The target is a glyoxalase/bleomycin resistance protein/dioxygenase superfamily protein from Pseudomonadota: MGIYTDQQDEMQAFYERVIGLAVSDQGVAQKFKRRIVFMTASPLQHHQFVLVQRQPEDPPRGPLFQVSFKVQSLAALRVVHARALEHGARNFRPLNHGNSWSLYFNDPEDNVVEVYLETPWYLPQPFADDLDLSLDDAEIERLTEARVLACPGACTAEAWSQRMGQRLEPSTPTSTTSTPAAPGAARATAP

The starting design is a 63-residue minibinder: GRQVTVTVRLDEKVHVVLVEVDGERVALFVNLPPNQKYRIIATLGRHGDEKFLVVDSSEPIPD

Here is the predicted structure of the unmutated complex.
């Protein structure tokens, strides 16, 4: 799920402190031209929530940026694409994020819908190439792996999940402990 | 998977077209230049009872 925001830093802090999400990735991608913050509370999901910088050309509708639904295979993604086309969805954009293979479209009321599955890999986000669903699954996987291997900061999805899980672990000071740690705390997850 | 041959005209850049196979509408996933007619050989894929086609080969043909 994602929402537009005019107050990126304040909204990020709200969801961190109130909901307990952590930032999984952030930045400005060449394709998107806007700042995006990805947030999660699960090491098994790259993002549960997304904050997108609102721009003047954005629809005058409410805060909703998109809704997202997970499927389990490229075959299922293709079937959803076919159903959406048959049922009046518009503005189809199949995208390869490296971490996921995604299909975006507008529903009959112009809400943005994402349908996606996770890949075996991680790429720093935001990132998107075109996803060519005319290729078979093996070729899509091969092309995605080749792109991952060419990208600094990329790794396996498992390695990313392990790193994100460490960042999500509760800090040693619990709600009952008052004494701060010594100054200069190093990251517990340093290489 | 099973192959089929279809003829399509693409008037614009699209990622999918609906084609008739055995009396059913089936989605054909494409990545081809627009404003062109094609003969396409495609492989039938499935998810549950639902079918789709992915391209094995294509050739432009005259209008």
């Amino acid at each position: 799920m994602g929402i537009y925001t005019d107050q990126q830093d304040e909204m990020q802090a709200f969801y961190e402190r109130v909901i307990g999400l952590a930032v999984s990735d952030q930045g400005v991608a060449q394709k998107f031209k806007r700042r995006i913050v990805f947030m999660t509370a699960s090491p098994l999901q790259h993002h549960q929530f997304v904050l997108v910088q609102r721009q003047p050309e954005d629809p005058p509708r409410g805060p909703l940026f998109q809704v997202s639904f997970k499927v389990q295979s490229l075959a299922a993604l293709r079937v959803v694409h076919a159903r959406a086309l048959e049922h009046g969805a518009r503005n189809f954009r199949p995208l390869n994020h490296g971490n996921s293979w995604s299909l975006y479209f507008n529903d009959p009321e112009d809400n943005v819908v994402e349908v996606y599955l996770e890949t075996p890999w991680y790429l720093p986000q935001p990132f998107a190439d075109d996803l060519d669903l005319s290729l078979d699954d093996a070729e899509i996987e091969r092309l995605t792996e080749a792109r991952v291997l060419a990208c600094p900061g990329a790794c396996t999805a498992e390695a990313w999940s392990q790193r994100m899980g460490q960042r999500l672990e509760p800090s040693t000071p619990t709600s009952t402990t008052s004494t701060p740690a010594a100054p200069g705390a190093a990251r517990a997850t340093a290489p | 998977g099973r192959q089929v041959t279809v003829t399509v005209r693409l008037d614009e850049k699209v990622h999918v077209v609906l084609v008739e196979v055995d009396g059913e509408r089936v989605a054909l996933f494409v990545n081809l230049p627009p404003n062109q007619k094609y003969r396409i050989i495609a492989t039938l894929g499935r998810h549950g009872d639902e079918k789709f086609l992915v391209v094995d080969s294509s050739e432009p043909i005259p209008d």

The site centers on a target helix running from A75 to E86, where the nonpolar V79, A82 and L85 lie among the charged R78, R83 and E86. Target P94 and a loop spanning D132 to L135 flank it. The binder meets this surface mainly with its strands. All structures and outcomes here are computed rather than measured, with each effect inferred by comparing predicted interfaces.

The first design combines N31Q and F52L. Binder loop residue N31 hydrogen-bonds to target D132, while F52, on strand 5, rests against target A75, R78 and V79. We'd expect this variant to bind far more weakly than the start. It has no reliable modelled pose. A longer amide might miss D132 and leucine might cover less of the helix, but the two effects cannot be separated.

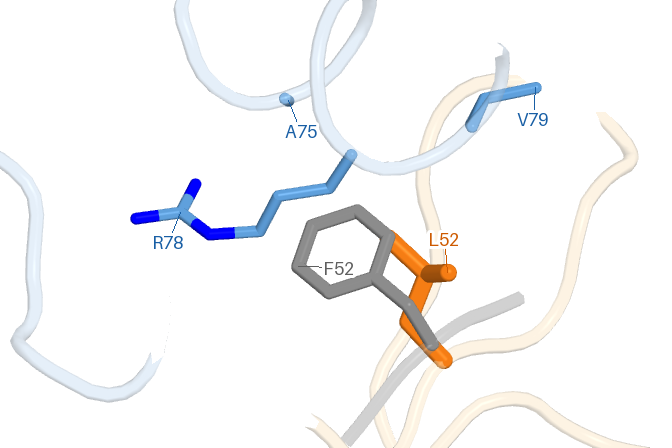
F52L beside target A75, R78 and V79, with the old side chain gray, the new one orange and target residues blue. Here and below, any dashes link polar atoms that lie close in one sampled model; a bond that most other predictions lack is treated as absent in the text.

F52I changes only the ring lying on target A75, R78 and V79. This binder is predicted to bind more weakly than the start, which remains the current lead. Its placement is uncertain, but isoleucine is also nonpolar, so the ring's size and flat shape probably matter.

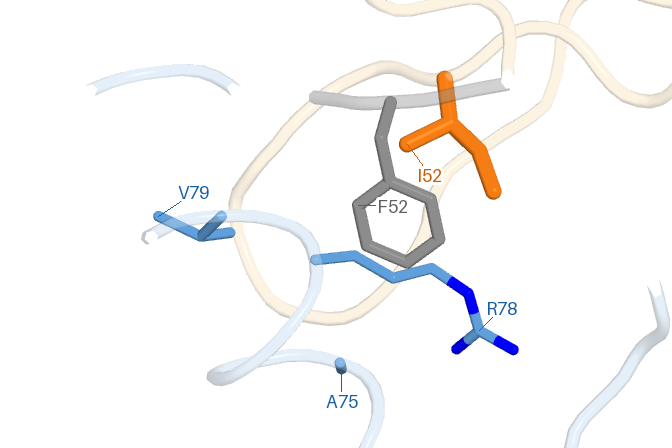
F52I with target A75, R78 and V79.

E50F replaces a strand 5 glutamate that touches target V79 and forms a salt bridge with target R83. The model expects binding to fall sharply. No dependable pose emerges, though losing the charge that pairs with R83 is a plausible cause.

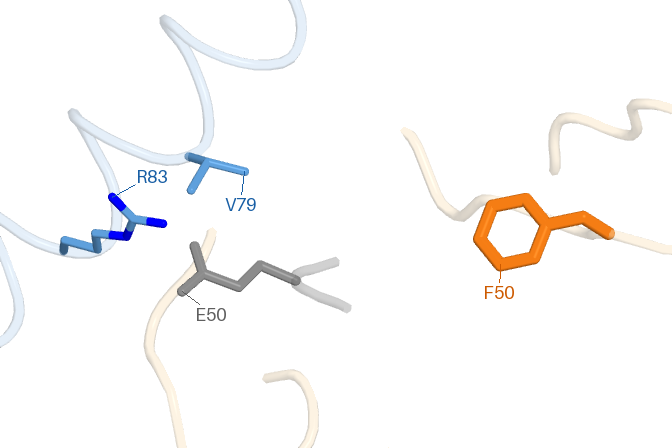
E50F laid onto the earlier design's pose, near target V79 and R83.

The next design pairs R46P with H47F on strand 4. R46 only grazes target A75, whereas H47 sits against target A75, A76 and V79. The variant loses predicted affinity, and its position on the target is unresolved. Proline often disrupts strands, but either change could be responsible.

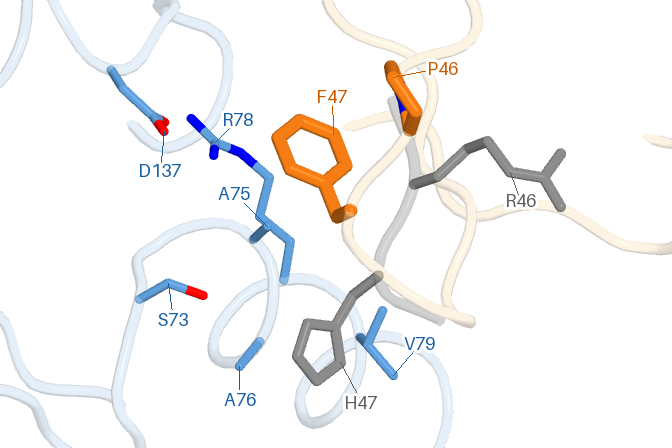
H47F and R46P laid onto the earlier design's pose, with target residues including A75, A76 and V79.

L18F enlarges a strand 2 residue that contacts target L85. Here we'd expect much stronger binding than the current lead's. F18 reaches target A82 and E86 as well as L85, and binder V54 gains contact with target S134. The ring likely covers helix surface that leucine leaves open. This design becomes the current lead, and L18F is carried forward.

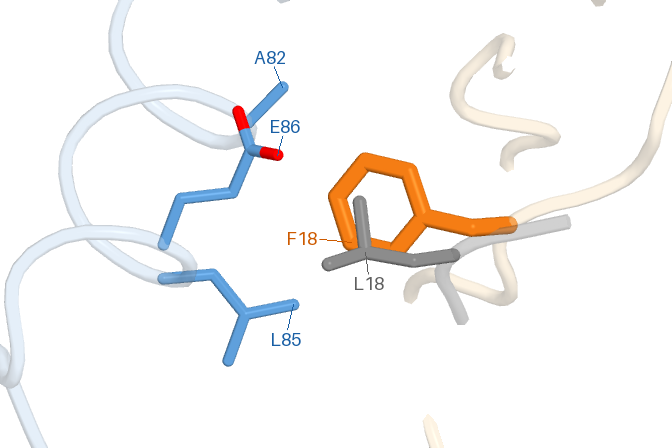
L18F with target A82, L85 and E86.

E50Y and V55H both alter strand 5. E50 pairs with target R83, and V55 lies against target S134, the two joined by a backbone hydrogen bond. This binder is computed to bind far more weakly than the current lead, with no trustworthy pose. Tyrosine removes the charge and histidine might disturb the backbone pairing, so either or both could contribute.

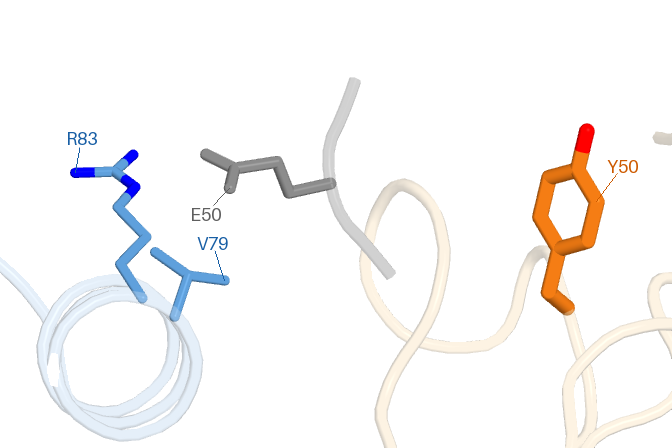
E50Y laid onto the earlier design's pose, near target V79 and R83.

F52S puts a small polar residue in place of the ring covering target A75, R78 and V79. The model expects binding to drop steeply. It cannot place the binder with confidence, but serine presumably leaves much of that patch bare.

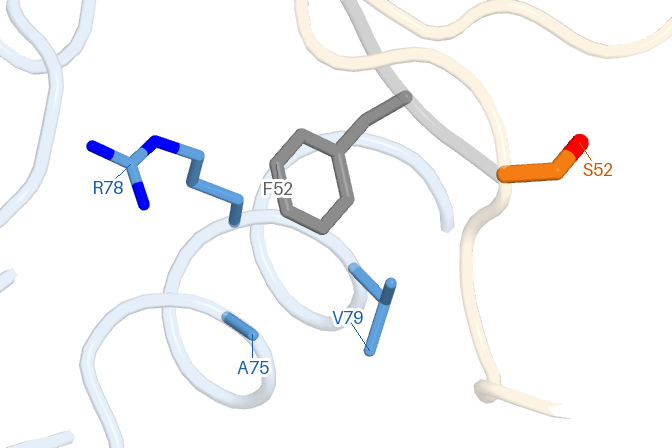
F52S with target A75, R78 and V79.

V54Q changes a strand 5 valine that, in the current lead, nestles against target R78, S134 and D136. The variant suffers a large loss of predicted affinity. Q54 still touches R78 and S134 and adds hydrogen bonds to the target backbone at L133 and L135, but binder V55 loses its backbone bond to S134. The longer side chain may pry that pairing apart, showing how new hydrogen bonds can come at a net cost.

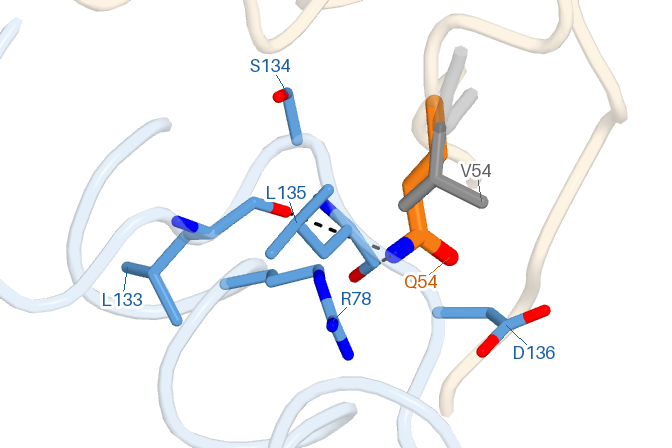
V54Q with target R78 and L133 through D136.

F29Y and E50Q come together next. F29, on strand 3, spans target R78 and H81 in the helix and L133 and S134 in the loop, while E50 pairs with target R83. We'd expect binding to be far weaker than the current lead's, and the pose is in doubt. Both changes look mild, yet a hydroxyl can be costly to bury and an amide cannot form a salt bridge. Their shares of the loss are unknown.

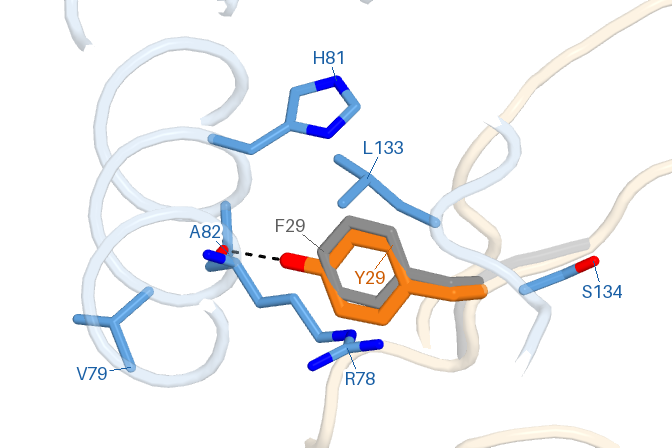
F29Y with target residues including R78, H81, L133 and S134.

G45E adds a side chain at a strand 4 position with no persistent target contact. This binder is predicted to bind much more weakly than the current lead. E45 makes no lasting contact either, and binder V54 loses touch with target S134. The contacts do little to explain so large an effect; perhaps the binder's fold needs glycine here.

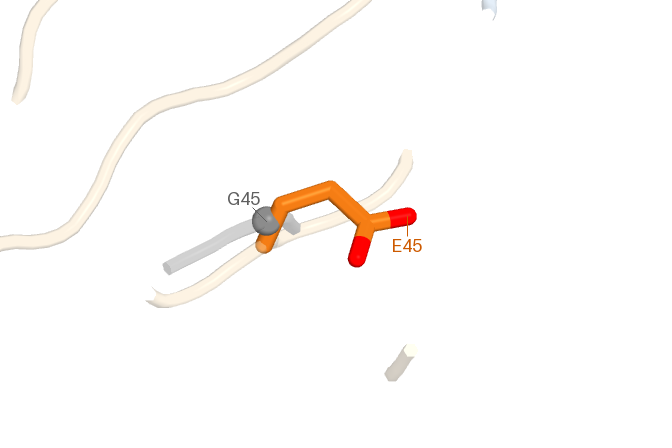
G45E, with no target residue close enough to be drawn.

F52E places an acid where the ring meets target A75, R78 and V79. The model expects binding to fall a long way and settles on no clear pose. Any attraction to R78 apparently fails to make up for the lost nonpolar surface.

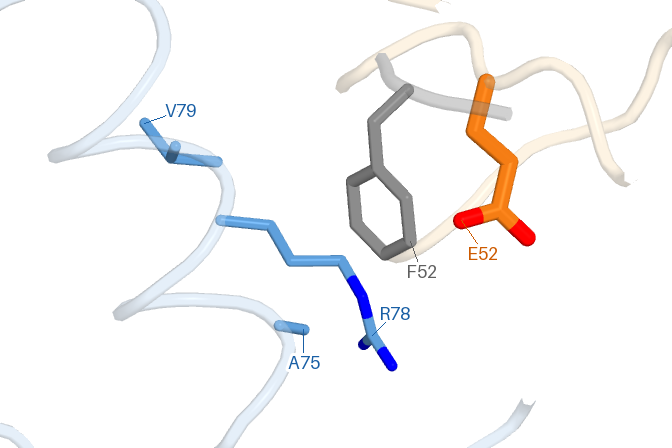
F52E with target A75, R78 and V79.

H15T changes a binder loop residue that leans on target P94. The variant roughly keeps its predicted affinity. T15 retains that contact and hydrogen-bonds to target H81, which may offset the loss of the ring. The current lead stays as it is.

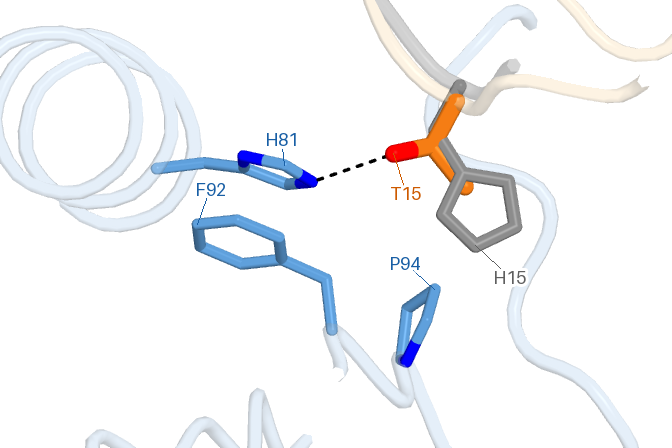
H15T with target H81, F92 and P94.

V54W brings a bulky ring to the spot where valine touches target R78, S134 and D136. We'd expect much weaker binding than the current lead's. Its contacts cannot be reliably assigned, but together with V54Q, the result suggests there is little room between the target's helix and loop.

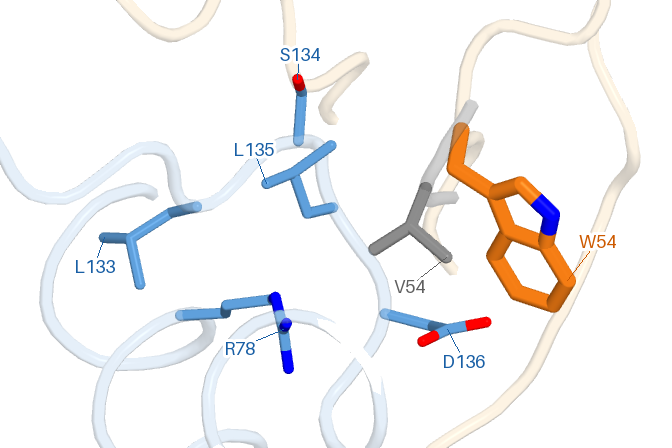
V54W with target R78 and L133 through D136.

Another design combines V16A and H47D. V16, on strand 2, contacts target H81 and L85, and H47 rests on target A75, A76 and V79. This binder is predicted to bind more strongly than the current lead. A16 only brushes its former partners, while D47 keeps histidine's. Binder H15 gains contact with target F92, and binder A27 takes over from F18 against target A82. Aspartate may suit the partial positive charge at the start of the helix, or alanine may let the sheet settle differently; neither is tested alone. Both changes join L18F in the new current lead.

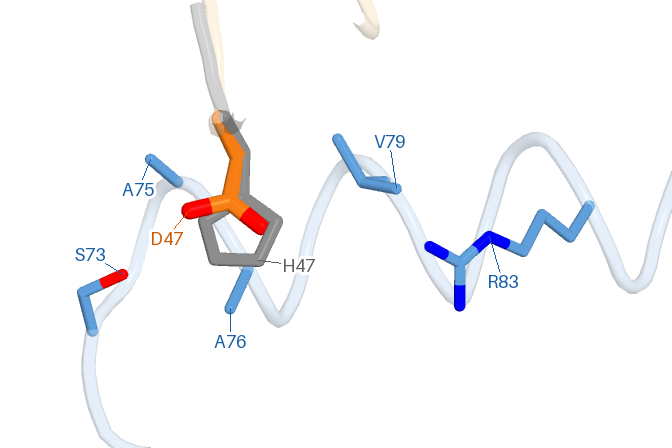
H47D with target S73, A75, A76, V79 and R83.

H15K replaces a histidine that now touches target F92 and P94 and hydrogen-bonds to the F92 backbone. The model expects binding to fall. K15 keeps only the P94 contact. Flexible lysine likely gives up the hold on F92 without the sort of compensating bond that threonine makes in the earlier design.

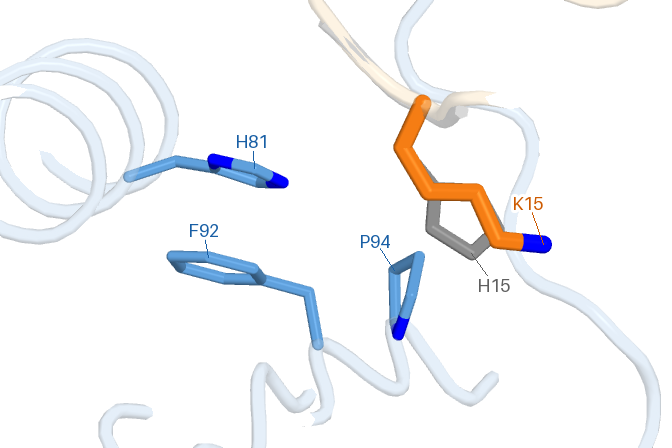
H15K with target H81, F92 and P94.

F29W and E50H change the ring that bridges the target's helix and loop, and the glutamate paired with target R83. The variant's predicted affinity drops heavily, leaving no credible pose. Tryptophan may crowd its neighbors and histidine lacks the negative charge, though the paired changes leave the cause open.

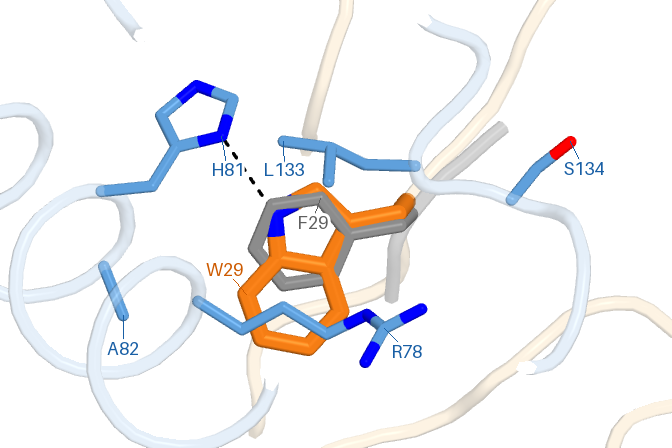
F29W with target R78, H81, A82, L133 and S134.

The best design overall carries V16A, L18F and H47D. Its interface is modelled with confidence, and it is predicted to bind far more strongly than the start.

Its sequence is: GRQVTVTVRLDEKVHAVFVEVDGERVALFVNLPPNQKYRIIATLGRDGDEKFLVVDSSEPIPD

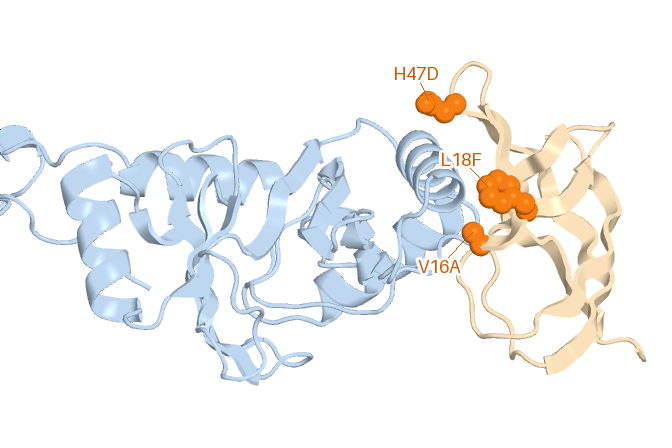
The whole final complex, with the target pale blue, the binder pale orange and side chains that differ from the start as orange spheres.

Against this target, the predictions favor a sheet that covers the helix with phenylalanines: binder F18 on target L85 and E86, F29 between the helix and the L133–S134 loop, and F52 on A75 and R78. The evidence is most direct at positions 18 and 52, since F29 is changed only alongside E50. Polar contacts frame this core. Binder E50 pairs with target R83, and every design that replaces it fares far worse. Binder R25 pairs with target E86 and N31 with target D132, though neither is tested alone.

Beside the target loop, the predictions favor a compact valine at binder position 54 and an intact backbone bond from V55 to target S134. Alanine at 16 and aspartate at 47 are favored as a pair, and position 15 does comparably with histidine or, where tested, threonine. The predictions argue against removing the ring at 52 or the acid at 50, enlarging 54, placing lysine at 15, and swapping G45 for glutamate, even though that glycine makes no lasting contact with the target.